A surface rich in carboxylates is awkward to cover, because each acid that loses its water needs another polar partner. This site on a tail assembly protein posed that problem, with acidic side chains scattered over loops and helices among lysines and small nonpolar patches. The binder was an antibody Fv. Every structure here was computed, and every binding outcome was inferred from those predictions rather than measured.

Target sequence: MTKQTTVVRMVHIRQAKMCSSGAREFFARHELDWQDFLKNGIDAEALRKTGDAMALKVVKVAENGR

Starting Fv: VH: QVQLQESGPGLVKPSETLSLTCTVSGGSDSGSYGLRGWIRQPPGKGLEWIGSIRYDGSTFYNPSLKSRVTISVDTSKNQFSLKMNSMTAADTAVYYCARDPGLIWSSSTGTRSRYFAYWGQGTLVTVSS VL: QSALTQPPSVSGAPGQRVAISCTGSSAVNLGRQPVHWYQQLPRTAPKLLIYGISRRPSGVPDRFSGSQSGTSASLVITGLQPEDEADYFCQSGLNDSTPAVFGTGTKVTVL

In silico complex, binder last:
């Protein structure tokens, strides 16, 4: 069964009102590959699994457009 | 431009301890969050992961080598080190240091993974009396 | 302890296509872990070629591609060139405590 995925990209970070330096620090704190994110985005599930409130806001924006 | 350089002796006597150091340069301070690893390759043979260390000092070792291996980090010098006890001729190999840039997610497997984006040039260690 | 098995060698003429398989074992289940690929030119260190199954780092030509399905992964080189003559290694992991397990390696010969 193929899962439907939502890919979070830098545009969604900006739409959620997070600056790029804050996002980079978040990726560092969670040991996530920042350069891969910049190039390929990241699956919303990876961010959701961090449990971080700002990550959940970004996921909501990416999934709902808000 | 992260660069890695191995240093240490090229010759070790049987039963003695190998000590190698990897110096990291050209990296940003964001380089604190990948794993720092050691991989070896006997001449003409394949690659074997020895172990890795996180910036906080947590270590991960190949179970087959764990009893003889200690990896450490010195963040003040941008260095990490390998000690391997009780060296034998079977341990003759090129030793590489390497770093991963962090975890990636694979949607098709639903898992996280690490890969080695940066490698040193390697140093041959010969175990001989 | 060859947890990831590759053919020892493959060969092709310039311009041809070659494929390198990487097959998991009971210890390394490629249905649960993505594969990465490294190129090792003669007398040099390994270099990252493909990561996360199919992602190419900057500077790697698009004639290199990767795929993964079931318990197997594949690296494909199209338009084979003389400089592609090298050893190729797949890599995956078992879990967070053992993040790296390398394949047995494949020598590519350009005829």
């Amino acid at each position: 069964m193929t899962k439907q995925t939502t890919v979070v990209r830098m545009v969604h970070i900006r739409q959620a009102k997070m600056c790029s330096s804050g996002a980079r620090e978040f990726f560092a704190r969670h040991e996530l590959d920042w350069q891969d994110f910049l190039k390929n985005g990241i699956d919303a599930e990876a961010l959701r699994k961090t449990g971080d409130a700002m990550a959940l806001k970004v996921v909501k924006v990416a999934e709902n457009g808000r | 431009q992260v660069q890695l350089q191995e240093s240490g002796p090229g010759l070790v006597k049987p039963s003695e301890t190998l000590s190698l150091t990897c110096t990291v340069s050209g990296g940003s301070d964001s380089g604190s969050y990948g794993l720092r690893g050691w991989i070896r390759q006997p001449p003409g043979k394949g690659l074997e992961w020895i172990g890795s260390i996180r910036y906080d000092g947590s270590t991960f070792y190949n179970p087959s080598l764990k009893s003889r291996v200690t990896i450490s980090v010195d963040t003040s010098k941008n260095q990490f080190s390998l000690k391997m006890n009780s060296m034998t001729a079977a341990d003759t190999a090129v030793y590489y240091c390497a770093r991963d840039p962090g975890l990636i997610w694979s949607s098709s497997t639903g898992t996280r993974s690490r890969y080695f984006a940066y490698w040193g040039q390697g140093t041959l260690v010969t175990v001989s009396s | 302890q060859s947890a990831l098995t590759q053919p020892p060698s493959v060969s092709g003429a310039p311009g041809q296509r070659v494929a390198i398989s990487c097959t998991g074992s009971s210890a390394v289940n490629l249905g649960r872990q993505p594969v990465h690929w490294y190129q090792q030119l003669p007398r040099t260190a390994p270099k990252l070629l493909i990561y996360g199954i199919s992602r190419r780092p900057s500077g790697v030509p698009d004639r290199f591609s990767g795929s993964q399905s079931g318990t197997s992964a594949s690296l494909v080189i199209t338009g084979l060139q003389p400089e592609d003559e090298a050893d190729y290694f797949c890599q995956s992991g078992l879990n967070d405590s053992t993040p790296a397990v390398f394949g047995t390696g494949t020598k590519v010969t350009v005829l």

Binder residues carry H: or L: for the heavy or light chain, and target residues have no prefix. Numbering is sequential along each chain and follows no antibody scheme.

In the starting model, which served as the initial lead, CDR-H3 lay along a target loop, with H:Leu103 making backbone-to-backbone hydrogen bonds to Glu31 and Asp33. The light chain met Asp36, Lys39 and Asn40 on the neighbouring helix.

Given H:W105R in trial 1, the model expected greatly diminished binding. In CDR-H3, H:Trp105 had hydrogen-bonded to Asp43 and rested against Asp43, Ala46 and Lys49, whereas the arginine variant could not be placed reliably. Losing the aromatic face while bringing a positive charge near Lys49 probably outweighed any attraction to the nearby acids.

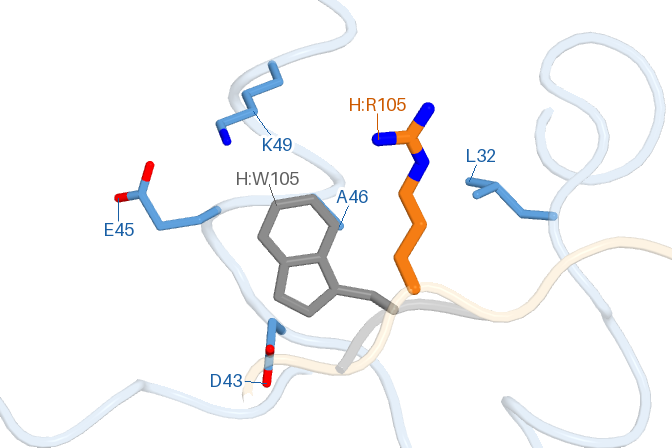
H:W105R is shown with Leu32, Asp43, Glu45, Ala46 and Lys49, with the old side chain gray, the new one orange and target residues blue. Here and below, any dashes link polar atoms that lie close in one sampled model; the discussion ignores those that don't recur across predictions.

When trial 2 introduced L:Y51L, predicted binding weakened sharply. The framework residue L:Tyr51 had lain against Asp36 and hydrogen-bonded to both Asp36 and Asn40. Leucine offered neither a ring nor a hydroxyl to this polar patch, which may be why no convincing complex emerged.

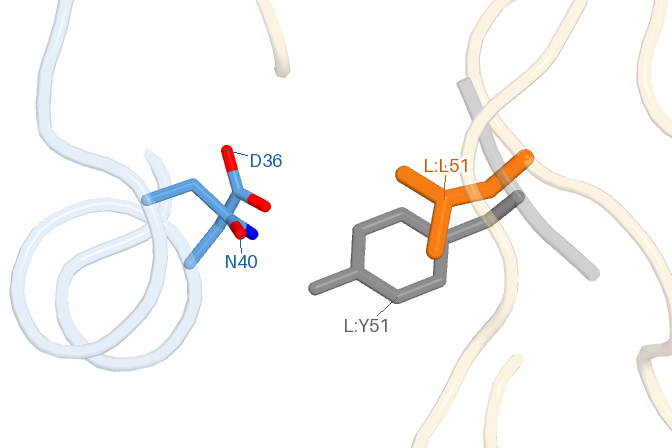
L:Y51L is shown beside Asp36 and Asn40.

The H:T111S variant of trial 3 was predicted to bind about as tightly as the current lead, and was not kept. Neither residue held a lasting target contact at this CDR-H3 position, so the lost methyl group apparently mattered little.

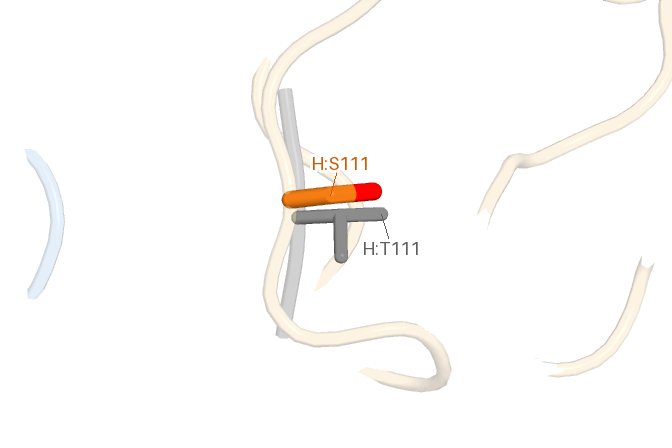
H:T111S is shown with no target residue near enough to draw.

With H:R54N/L:P57S in trial 4, computed affinity decreased steeply. H:Arg54 in CDR-H2 had formed a salt bridge with Glu31, while L:Pro57 in CDR-L2 had only grazed Lys39. The variant found no dependable placement. The lost charge pair seemed the likelier cause, though the changes were not tested separately.

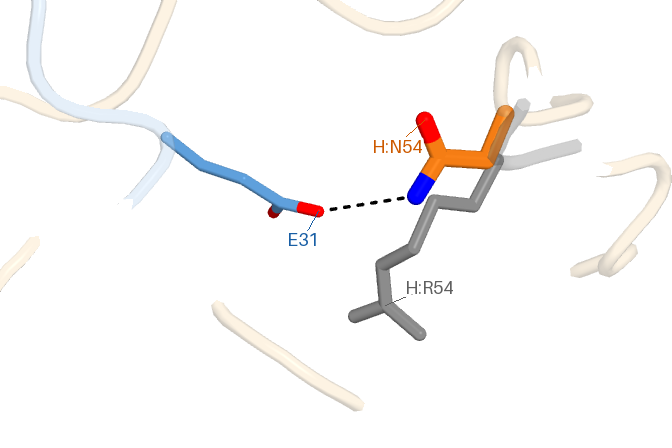
H:R54N is shown with Glu31.

Given H:G102N in trial 5, binding was expected to be much poorer. H:Gly102 in CDR-H3 had brushed Glu31, Leu32 and Asp33, right beside the backbone pairing of H:Leu103. With asparagine the binding geometry became uncertain, suggesting that a side chain crowded this close approach.

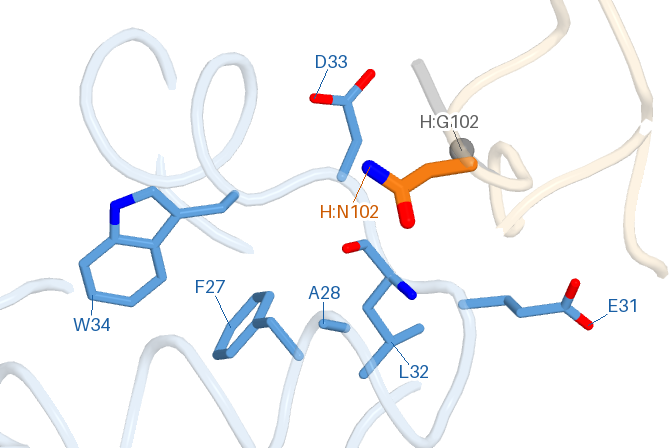
H:G102N is shown among Phe27, Ala28, Glu31, Leu32, Asp33 and Trp34.

Introducing H:G102S in trial 6 also weakened modelled binding severely. Even a small serine left the Fv without a settled position against the Glu31 to Asp33 loop. Both results pointed to a need for glycine, either for its size or for the backbone angles it allows.

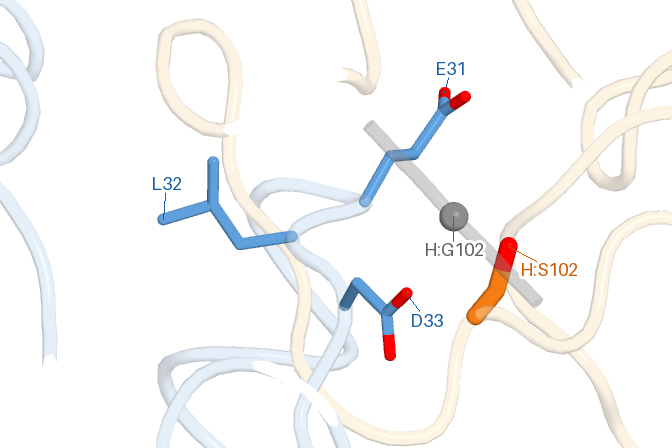
H:G102S is laid onto the earlier design's pose beside Glu31, Leu32 and Asp33.

In trial 7, the H:R114K variant was predicted to bind far less tightly than the current lead. H:Arg114 in CDR-H3 had made another salt bridge to Glu31. Lysine kept the charge yet gave no reliable complex, so the reach or forked hydrogen bonding of arginine's guanidinium group probably mattered too.

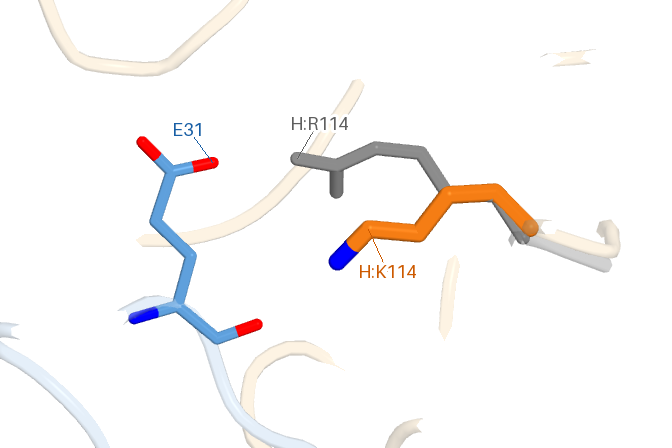
H:R114K is laid onto the earlier design's pose next to Glu31.

With H:P101T/H:Y115W in trial 8, predicted affinity decreased. These CDR-H3 positions traded roles at Asp33: threonine made a hydrogen bond where proline had packed, and tryptophan packed where tyrosine had made a hydrogen bond. H:Tyr33 gained contact with Arg29, but H:Ile104 left Asp33, and H:Trp105 and H:Ser107 lost their hydrogen bonds to Asp43. The loop seemed to have shifted, though neither change could be blamed alone.

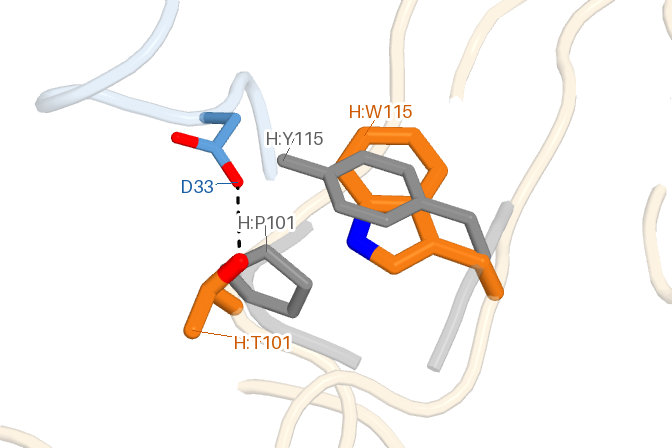
H:P101T/H:Y115W is shown around Asp33.

Given H:Y33F in trial 9, the model expected essentially unaltered binding, and tyrosine stayed. Either ring at this CDR-H1 position leaned on Ala28, which suggested that the hydroxyl contributed little.

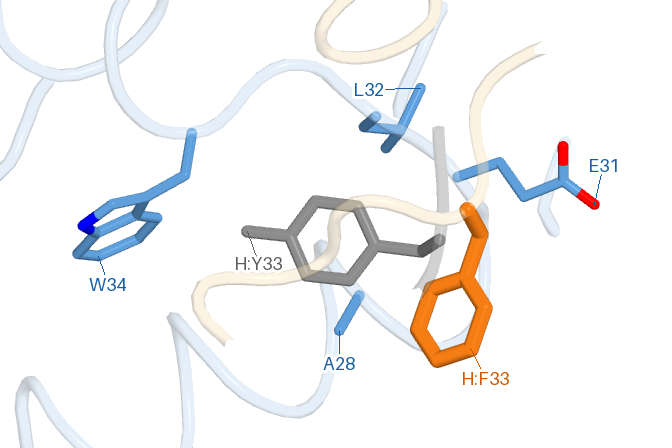
H:Y33F is shown with Ala28, Glu31, Leu32 and Trp34.

When trial 10 introduced L:R55Y, computed binding weakened greatly. L:Arg55 in CDR-L2 had formed a salt bridge with Asp36, and the tyrosine variant had no well-defined bound arrangement. A neutral ring was presumably a poor substitute for a cation beside that carboxylate.

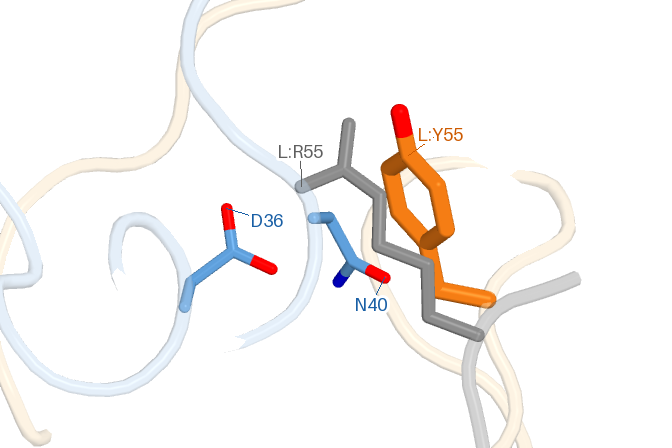
L:R55Y is shown near Asp36 and Asn40.

The H:Y33R/L:P34I variant of trial 11 was predicted to bind more tightly, and it became the current lead. H:Arg33 lay against Glu31, whereas the tyrosine had met Ala28, and H:Tyr55 also reached Glu31. The hydrogen bonds from H:Trp105 and H:Ser107 to Asp43 were lost. In CDR-L1, neither L:Pro34 nor L:Ile34 touched the target consistently. Extra positive charge near Glu31 may have helped, but no new salt bridge appeared, and an indirect effect of the isoleucine could not be excluded.

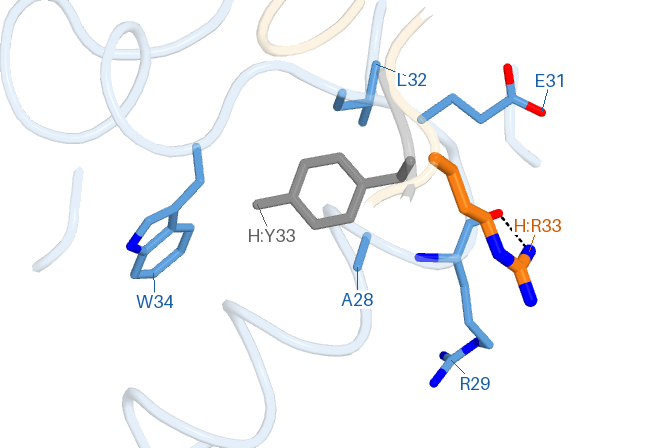
H:Y33R is shown with Ala28, Arg29, Glu31, Leu32 and Trp34.

With H:R33M/H:I104R in trial 12, modelled affinity fell heavily. H:Arg33 had touched Glu31, and H:Ile104 in CDR-H3 had fitted against Asp33 and Asp36. The variant could not be positioned with confidence. Arginine may have been too long for the isoleucine's niche despite the acids there, although the methionine confounded that reading.

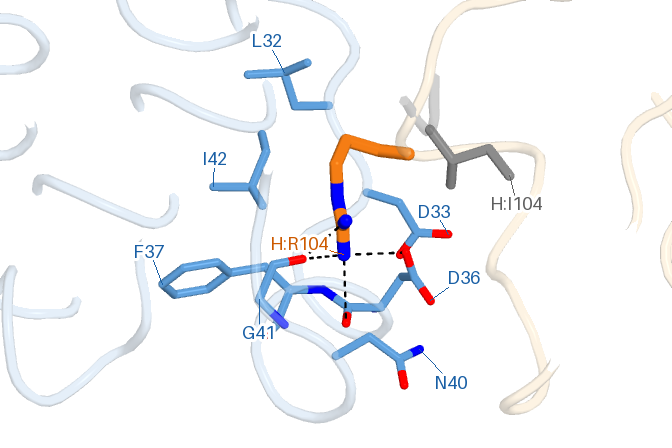
H:I104R is shown among Leu32, Asp33, Asp36, Phe37, Asn40, Gly41 and Ile42.

Given H:Y115E in trial 13, the model expected severely diminished binding. H:Tyr115 had hydrogen-bonded to Asp33, and with glutamate no trustworthy complex was obtained. Replacing a donor with a carboxylate probably set two negative charges against each other.

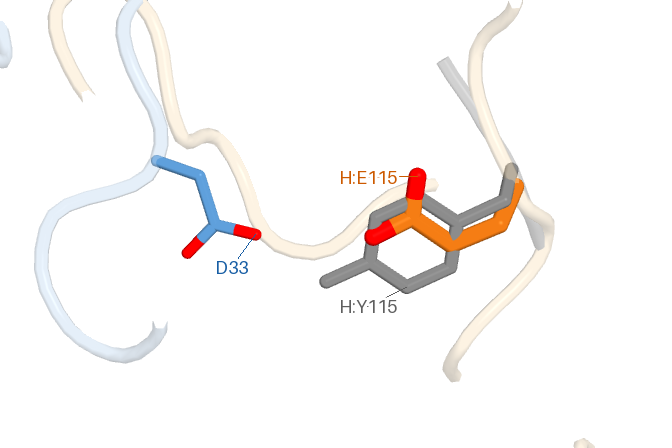
H:Y115E is laid onto the earlier design's pose beside Asp33.

When trial 14 introduced H:R112Y, predicted binding improved, and the change was carried forward. H:Arg112 in CDR-H3 had made no persistent contact. Tyrosine settled against Leu32, Ala46 and Lys49 and hydrogen-bonded to the backbone of Ala46. In addition, H:Leu103 reached Leu32, H:Trp105 reached Glu45, and H:Ser107 regained its bond to Asp43. A neutral ring seemed to suit a patch built from nonpolar side chains and a lysine's hydrocarbon stem, with the hydroxyl adding a polar anchor.

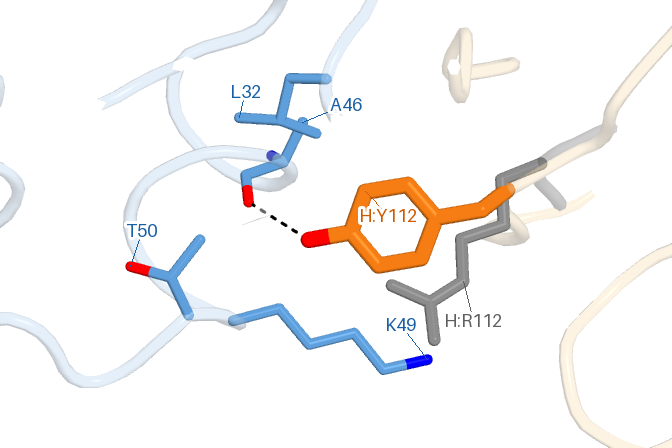
H:R112Y is shown with Leu32, Ala46, Lys49 and Thr50.

In trial 15, the H:W105Y variant was computed to bind more tightly than the current lead, and replaced it. Tyrosine kept the tryptophan's contacts with Asp43, Glu45, Ala46 and Lys49. The backbone of H:Gly110 gained a hydrogen bond to Lys49, and the bond from L:Tyr51 to Asn40, seen in the starting model, reappeared. Unlike the earlier arginine, tyrosine preserved an aromatic face, and its smaller ring may have let the loop seat more closely.

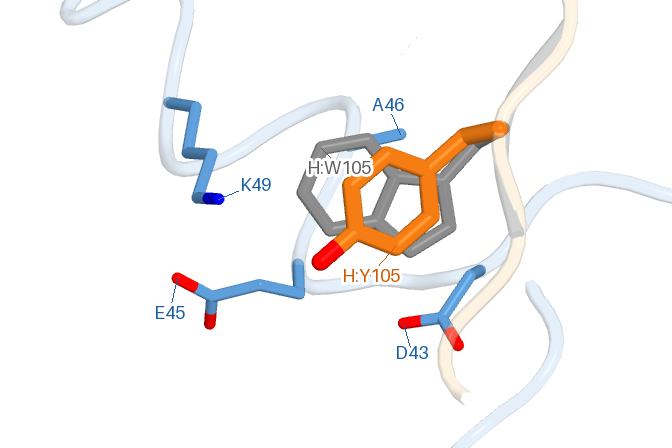
H:W105Y is shown with Asp43, Glu45, Ala46 and Lys49.

With H:L103V/H:R114L in trial 16, expected affinity dropped sharply. H:Leu103 had covered Glu31 and Leu32 while pairing with the target backbone, and H:Arg114 had held its salt bridge to Glu31. No clear binding mode remained. Given the lysine result, losing the arginine could have been enough, so the effect of valine stayed unresolved.

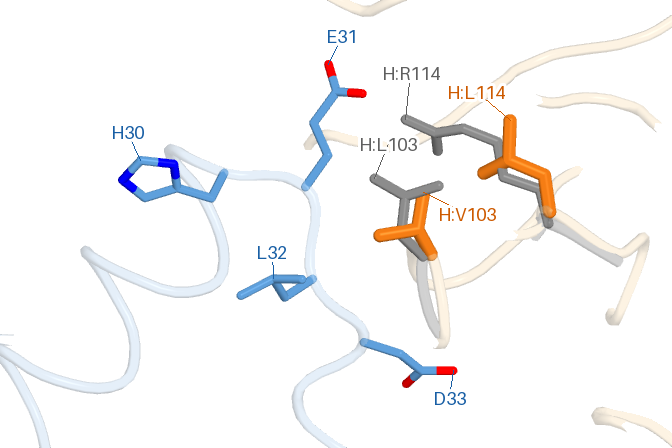
H:L103V/H:R114L is shown with His30, Glu31, Leu32 and Asp33.

Given the reversion H:Y112R in trial 17, the model expected far weaker binding. Arginine again failed to engage the target, giving up the tyrosine's contacts with Leu32, Ala46 and Lys49. H:Tyr105 also withdrew from Glu45 and Lys49, and H:Gly110 lost its bond to Lys49. H:Tyr112 therefore appeared to brace this whole stretch of CDR-H3 against the helix, and it was retained.

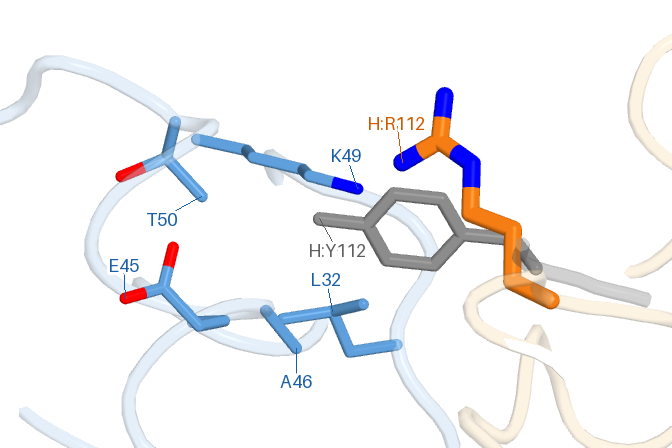
H:Y112R is shown with Leu32, Glu45, Ala46, Lys49 and Thr50.

When trial 18 introduced L:D96G, predicted binding stayed about the same, and the current lead stood. Neither residue at this CDR-L3 position had a stable target contact. H:Tyr55 picked up contact with Glu31, with no evident benefit.

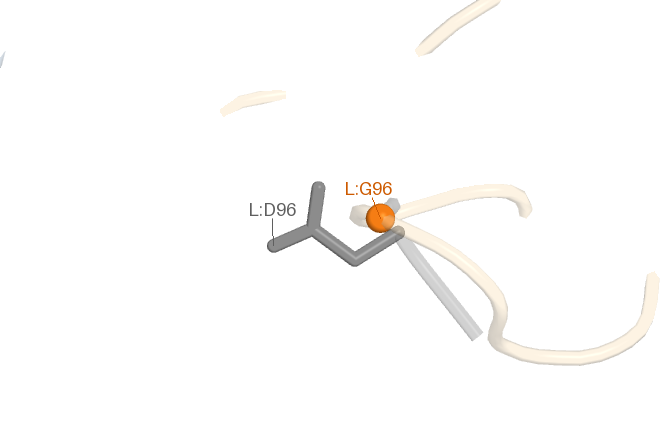
L:D96G is shown with no target residue close enough to include.

The best design overall came from trial 15 and carried H:Y33R/H:W105Y/H:R112Y/L:P34I. It was predicted to bind far better than the starting Fv, with a confidently modelled interface.

Final Fv: VH: QVQLQESGPGLVKPSETLSLTCTVSGGSDSGSRGLRGWIRQPPGKGLEWIGSIRYDGSTFYNPSLKSRVTISVDTSKNQFSLKMNSMTAADTAVYYCARDPGLIYSSSTGTYSRYFAYWGQGTLVTVSS VL: QSALTQPPSVSGAPGQRVAISCTGSSAVNLGRQIVHWYQQLPRTAPKLLIYGISRRPSGVPDRFSGSQSGTSASLVITGLQPEDEADYFCQSGLNDSTPAVFGTGTKVTVL

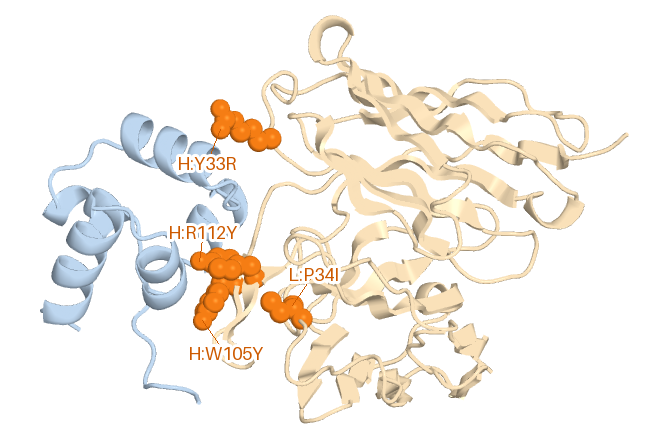
The whole final complex is shown with the target pale blue, the binder pale orange and the side chains that differ from the start as orange spheres.

The predictions favored specific partners for the target's acids: H:Arg54 and H:Arg114 at Glu31, the donor H:Tyr115 at Asp33, and L:Arg55 with L:Tyr51 at Asp36. They favored glycine at H:102, beside the backbone pairing of H:Leu103, with H:Pro101 and H:Ile104 packing on either side. Against the helix bearing Ala46 and Lys49, they preferred tyrosine to arginine at both H:105 and H:112, and to tryptophan at H:105. H:Arg33 and L:Ile34 were supported only as a pair, and neither held a steady contact in the final model. The changes to avoid, by these predictions, were adding a side chain at H:102, placing an acid at H:115, stripping the ring and hydroxyl from L:Tyr51, and replacing a salt-bridging arginine, even with lysine in the case of H:Arg114.